# A nanobody against a sand fly globin

A lysine stood out from a helix near the C-terminus of the target, a globin domain-containing protein from *Lutzomyia longipalpis*. With a long hydrocarbon stem and a charged tip, it offered a nanobody binder both a surface to lean against and a hydrogen-bond donor.

Target sequence: MPGLTPEQIEIVKSTWQLVAKAPEDAGEAILMRFFEKFPDNQKYFPFRNVPRENLKGSVMFRSHAGRVVAVFQKAVDAFNTADPVATLVEIWTEIARTHFRRQIKQKSFDELKEVVLEILTAACNLDEVQQTAWAVTLDTIFGIISKELANLAESSQ

Starting nanobody: QVQLQESGGGLVQPGGSLRLSCAASGSISGILLIGWYRQDPGKGRELVALIMYNGVLMYAGSVKGRFTISRDNAKNTVYLEMSSLKPEDTAVYYCNAYEVQGGRPSERFWGQGTQVTVSS

Backbone model:
């Protein structure tokens, strides 16, 4: 199983800077692709009734897009803390809990993970080594979400 | 509650090898991450290696290429194979598990520690 190495962490931090320059643009790209590939997911957002052709550029959509990227910014920043593992667990278990309350399931997170890697690859012009670093990082992030979602589903039965 | 029992520490010459074991018991289904931290006297605990339930591995830069973490699911035991040991690897090594608890804050469990000494 590939692991998250210090080299891969540095790749993630350095390539992330391209997203950090224009977080609303990156967030819009992620969400637009997410709704294009997996349209049922739009129902979970305040703009669920806005036609997709009217989303891009609107103040509400760009604001939400920026917040999505801000959560990933916190994950990247966690690598600079004294305890990155504890920081990542805290961030992503809370994300899992808030989304579980809105009845968002594992499938939507699997779909989002695919889209995030696709968009980061394009936006940051990632090569194969850089894509692997991001894939392992996303496996870590979404693995935390998946574990908490599974535990929440068990306790609600 | 998770209970962690370390073993395998000891005294070894520089360049030598040791294998640490951490047996997990109790309510272990919620374990997200398990592995090893180490601590010098008067300092905080630092990450050495972790393995996630989905197989993702994490290593400190100072031990990459020398230490290998692995898991035996049948025995609920995590191993740290340490090779090319250096005097700066001398520390108390603690097994650590992170448990997620579905709607409650995650909880961290620690073993009692095992001393590793790399003699000069």
């Amino acid at each position: 199983m590939p692991g998250l190495t210090p080299e891969q962490i540095e790749i993630v931090k350095s390539t992330w800077q391209l997203v950090a320059k224009a977080p609303e643009d990156a967030g819009e790209a992620i969400l637009m692709r997410f709704f294009e590939k997996f349209p049922d997911n739009q129902k979970y957002f305040p703009f669920r009734n806005v036609p997709r052709e009217n989303l891009k550029g609107s103040v509400m959509f760009r604001s939400h897009a920026g917040r999505v990227v801000a959560v990933f910014q916190k994950a990247v920043d966690a690598f600079n803390t004294a305890d990155p593992v504890a920081t990542l667990v805290e961030i992503w278990t809370e994300i899992a809990r808030t989304h579980f309350r809105r009845q968002i399931k594992q499938k939507s997170f699997d779909e989002l993970k695919e889209v995030v890697l696709e968009i980061l690859t394009a936006a940051c012009n990632l090569d194969e080594v850089q894509q692997t670093a991001w894939a392992v990082t996303l496996d870590t992030i979404f693995g935390i979400i998946s574990k908490e979602l599974a535990n929440l589903a068990e306790s609600s039965q | 509650q998770v209970q962690l029992q370390e073993s395998g520490g000891g005294l070894v010459q520089p360049g030598g090898s040791l294998r640490l074991s951490c047996a997990a018991s109790g309510s272990i289904s919620g374990i997200l991450l398990i592995g090893w931290y180490r601590q010098d006297p008067g300092k905080g605990r630092e990450l050495v290696a972790l393995i996630m339930y989905n197989g993702v591995l994490m290593y400190a830069g100072s031990v990459k290429g020398r230490f290998t973490i692995s898991r035996d699911n049948a025995k609920n035991t995590v191993y740290l194979e340490m090779s090319s040991l250096k005097p700066e690897d001398t520390a108390v090594y603690y097994c650590n598990a992170y448990e997620v608890q579905g709607g409650r804050p995650s909880e961290r469990f620690w073993g009692q520690g095992t001393q590793v000494t790399v003699s000069s």

All structures were computed, and each effect came from a model's assessment of the interface rather than from measurement. Residues were numbered sequentially along each chain, without an antibody numbering scheme.

That lysine, K147, was approached by all three of the binder's CDR loops. The site extended along its helix from D139 to S155, across a second helix bearing V85, A86, V89 and T93, and out to D83 and the target's N-terminal segment. Every replacement was made in the binder and compared with the running best, initially the starting design.

## Around K147 and V89

The first round, S29D in CDR1, left predicted binding about the same. Both serine and aspartate hydrogen-bonded to the target's K147 through their backbone, which may explain why a new negative charge made little difference. Serine was kept.

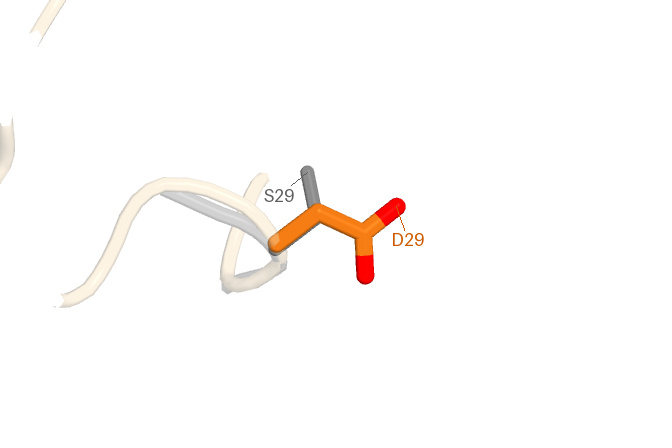
S29D, with no target residue near enough to draw; close-ups show old side chains in gray, new ones in orange and target residues in blue. These views use one predicted model apiece and draw its polar contacts as dashes; the description keeps to bonds found in a majority of the models.

L32K, also in CDR1, was strongly disfavored by the calculation. Leucine had nestled against the target's V89, I144 and K147, whereas the variant could not be placed reliably. A positive charge was probably ill suited to a nonpolar pocket bordered by another lysine. Leucine stayed.

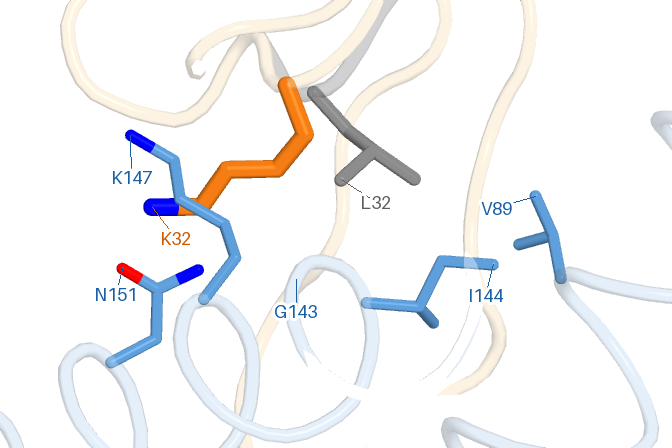
L32K laid onto the earlier pose, with target V89, G143, I144, K147 and N151.

In CDR3, Y98R was predicted to impair binding and was dropped. The tyrosine had covered the target's A86 and V89, but arginine kept only A86, and the binder's M52 lost touch with I144. An aromatic ring seemed a better cover for this nonpolar patch than a flexible, charged chain.

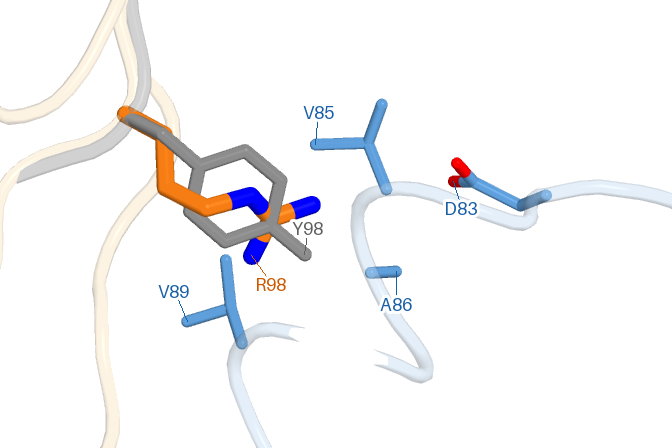
Y98R with target D83, V85, A86 and V89.

With L32M, predicted binding was weaker, so leucine remained. Methionine met the target's I144 and K147 but missed V89. The backbone hydrogen bond to K147 shifted from the binder's S29 to G30, and its V100 moved from K147 to T93. Hydrophobicity alone was evidently insufficient, and leucine's branched shape may have filled the pocket better.

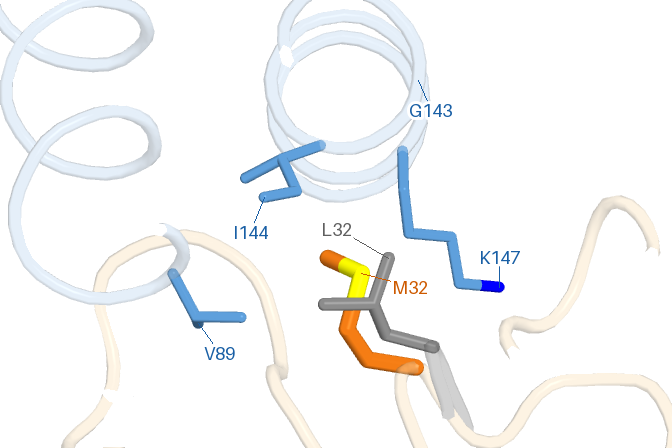
L32M with target V89, G143, I144 and K147.

## The borders at E148, D139 and D83

The predicted effect of G102N in CDR3 was negative, and it was discarded. Asparagine reached the target's L152 and hydrogen-bonded to S155, but the backbone bonds from binder positions 102 and 103 to E148 disappeared. So did the binder's V100 contact with K147 and its N54 hydrogen bond to the D139 backbone. The new contacts apparently did not repay the rearrangement.

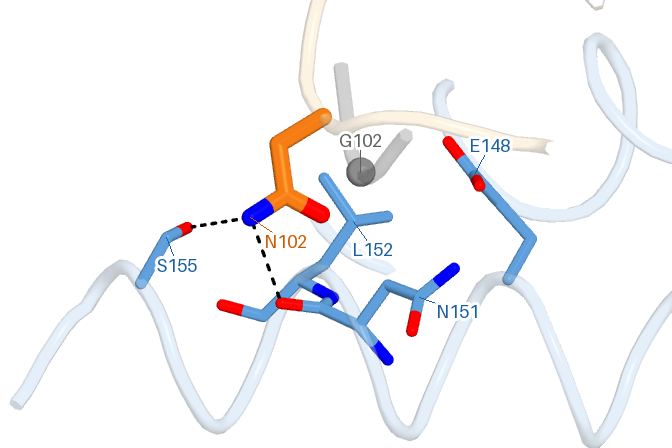
G102N with target E148, N151, L152 and S155.

V56S in CDR2 was expected to hurt and was not retained. Valine had rested against the target's D139, while the smaller serine found no lasting partner. The binder's M58 gained contact with V85, but M52 left I144 and N54 lost its bond to D139. Nonpolar bulk seemed useful here, even beside an acidic residue.

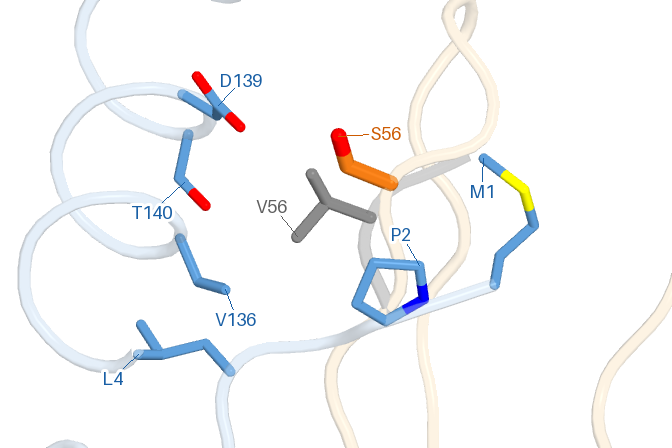
V56S with target M1, P2, L4, V136, D139 and T140.

The calculation disfavored V56T as well, leaving valine in place. Threonine only grazed the target's P2, V136, D139 and T140, and the binder's N54 bond was again absent. Because threonine is nearly valine's shape, with a hydroxyl in place of a methyl, the result suggested that nonpolar character mattered beyond size.

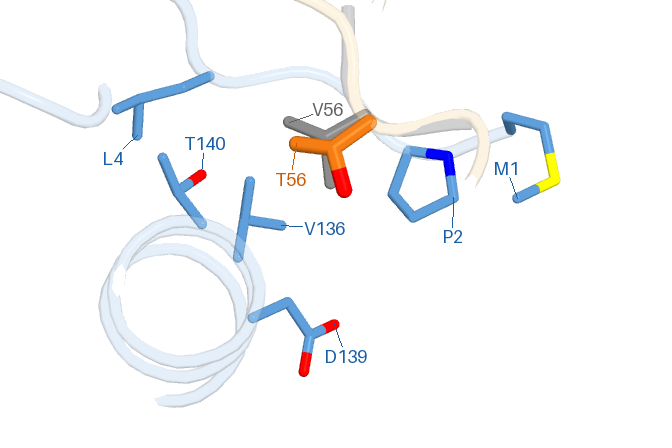
V56T with target M1, P2, L4, V136, D139 and T140.

R108H in CDR3 weakened predicted binding and was set aside. Arginine had formed a salt bridge with the target's D83, which histidine, shorter and mostly neutral, scarcely reached. A new contact between the binder's V100 and target T93 apparently could not make up for the lost charge pair.

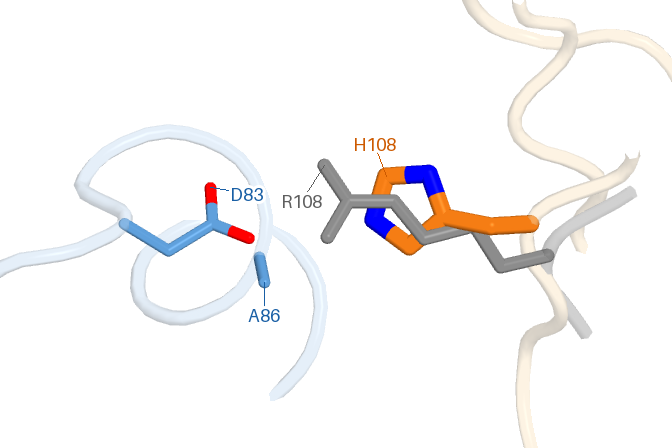
R108H with target D83 and A86.

## Between T93 and N151

The next round combined M52L/V100R/G102I, and the predicted effect was strongly negative. No dependable binding arrangement emerged. Previously, M52 in CDR2 had lain over the target's T140, G143 and I144, V100 had touched K147 and made a backbone bond to N151, and G102 had bonded to E148. Charge repulsion near K147 or a stiffened CDR3 might have contributed, but no single replacement could be blamed. None was kept.

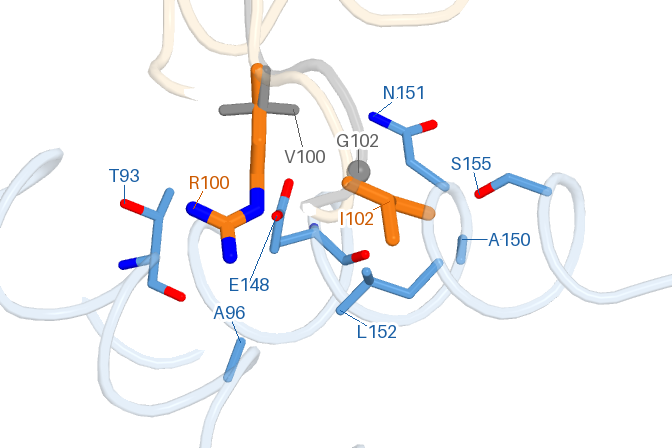
V100R and G102I laid onto the earlier pose, with target T93, A96, E148, A150, N151, L152 and S155.

S106P in CDR3 was predicted to improve binding, and the variant became the running best. Serine had only brushed the target's V89, whereas proline sat against both V89 and T93. Its ring supplied nonpolar surface and may also have steadied the loop by restricting the backbone.

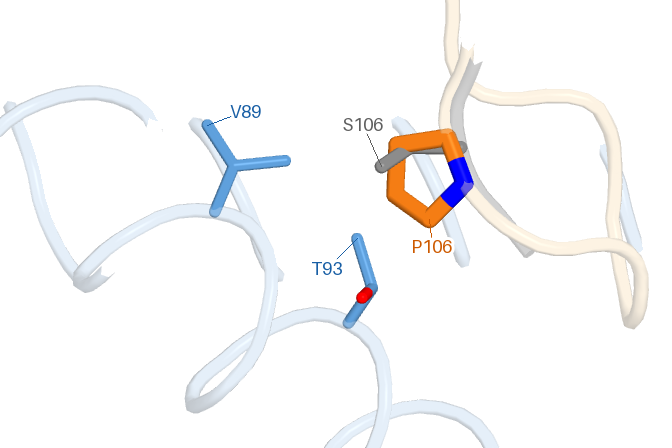
S106P with target V89 and T93.

Predicted binding was far weaker with V100W, which was dropped. Valine had fitted beside the target's K147, its backbone bonded to N151, but with tryptophan the model settled on no trustworthy complex. The broad, rigid indole was plausibly too large for the space between the helices.

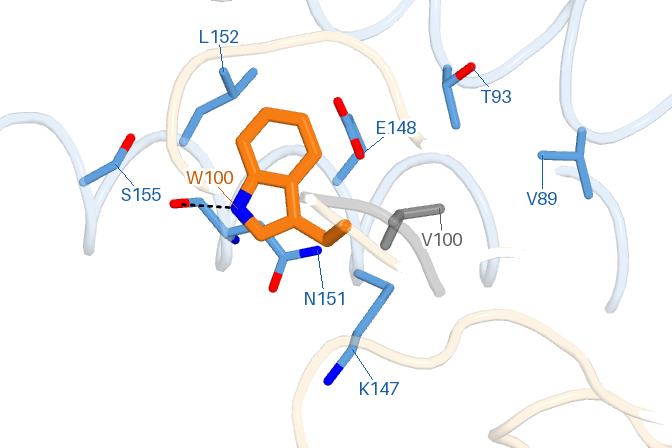
V100W with target V89, T93, K147, E148, N151, L152 and S155.

V100M was favored by the calculation and joined P106 in the running best. Methionine extended across the target's T93, K147, E148 and N151, suggesting that a slender, flexible chain could fill space that tryptophan could not use. The wider interface also adjusted: the binder's L33 met V85, framework Y37 hydrogen-bonded to D83, and the Q101 backbone bonded to N151. The binder's G102 and G103 bonds to E148 and its M52 contact with I144 were lost, so these were apparently dispensable in this setting.

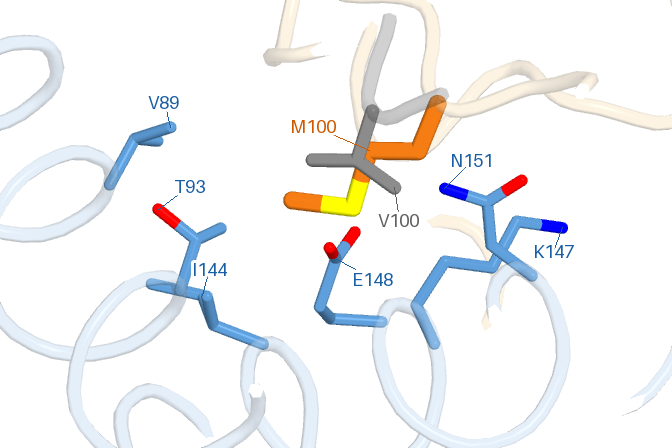
V100M with target V89, T93, I144, K147, E148 and N151.

## The N-terminal segment and the D139–K147 helix

Y59W in CDR2 had no appreciable predicted effect, and tyrosine stayed. It had lightly touched the target's L4 and P6, while tryptophan lay against G3 and T5. A larger ring on this probably exposed edge seemed to add little.

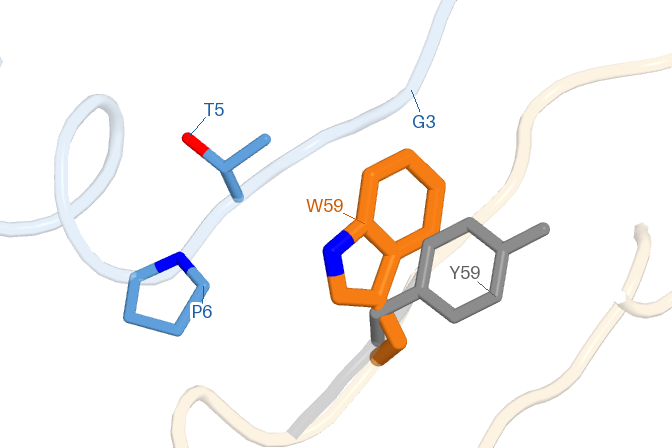
Y59W with target G3, T5 and P6.

Together, G30D/I31L/V56I were expected to help, and all three entered the running best. In CDR1, D30 made a backbone hydrogen bond to the target's K147, which glycine had only skimmed, while L31 remained as marginal a contact as isoleucine. In CDR2, I56 preserved valine's contact with D139, consistent with a preference for nonpolar bulk there. The binder's N54 bond to D139 was lost, as were Y98 contacts with V85 and A86. The gain could not be assigned to any one replacement, and it showed that the N54 bond was not essential in the model.

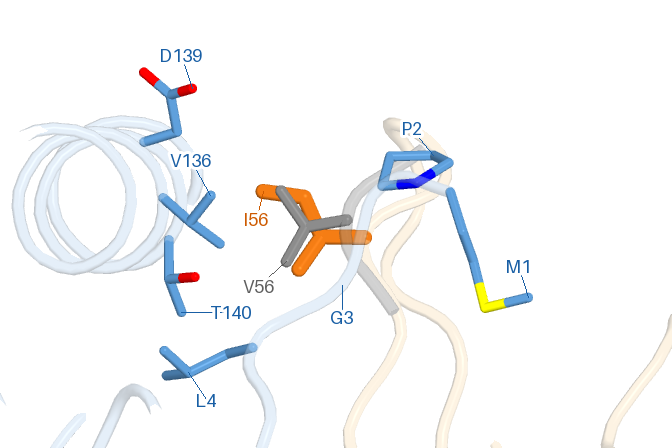
V56I with target M1, P2, G3, L4, V136, D139 and T140.

L57F in CDR2 made no real difference to predicted binding, so leucine was retained. Leucine had paired backbone to backbone with the target's P2 and L4. Phenylalanine kept the L4 bond and traded the P2 bond for packing against M1, P2 and G3, apparently an even exchange.

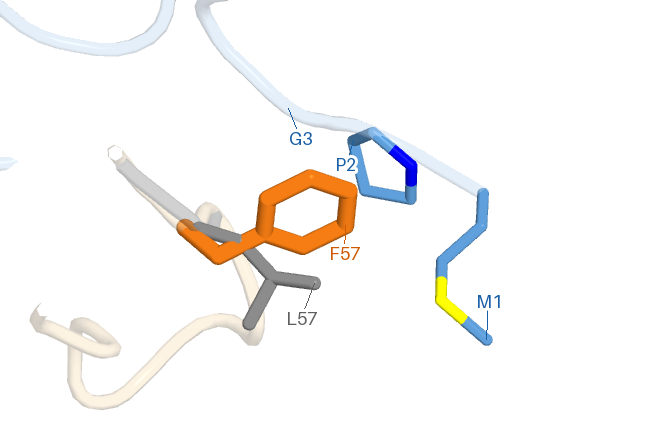
L57F with target M1, P2 and G3.

## The interface as a whole

The best design overall carried G30D/I31L/V56I/V100M/S106P. Its predicted binding was far stronger than that of the starting nanobody, and its interface was modelled with confidence.

Final nanobody: QVQLQESGGGLVQPGGSLRLSCAASGSISDLLLIGWYRQDPGKGRELVALIMYNGILMYAGSVKGRFTISRDNAKNTVYLEMSSLKPEDTAVYYCNAYEMQGGRPPERFWGQGTQVTVSS

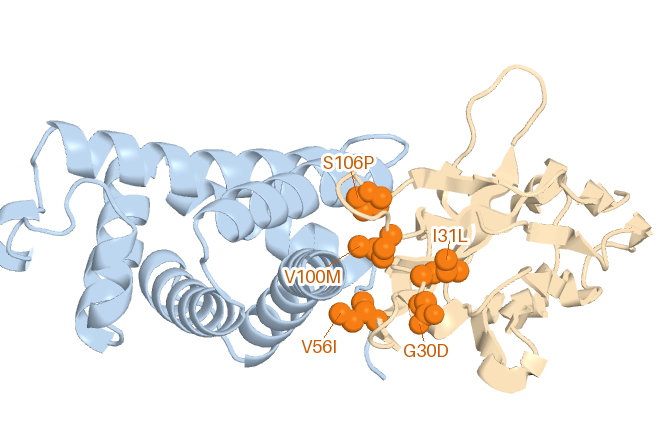
The final complex, with the target in pale blue, the binder in pale orange and side chains that differ from the start as orange spheres.

The predictions favored a closely fitted nonpolar center. Binder position 32 called for leucine against the target's V89, I144 and K147, with tyrosine at 98 over V89, proline at 106 against V89 and T93, and flexible methionine at 100 along K147, E148 and N151. At 56, beside D139, the preferred designs held a branched aliphatic residue, and at 108 a long, positive arginine served D83.

Other contacts in the favored design were not tested individually. The binder's M52 and Y53 covered the helix around G143, L33 and L50 met V85, Y37 bonded to D83, and framework K64 formed a salt bridge with E7. Backbone hydrogen bonds tied binder positions 30, 57 and 101 to K147, the N-terminal segment and N151, respectively.

The calculations argued against positive charge at 32 or 98, methionine at 32, small polar residues at 56, tryptophan at 100, asparagine for glycine at 102 and histidine at 108. They were indifferent to aspartate at 29 and to larger aromatic side chains at 57 and 59, where extra contact with the target's edge brought no predicted benefit.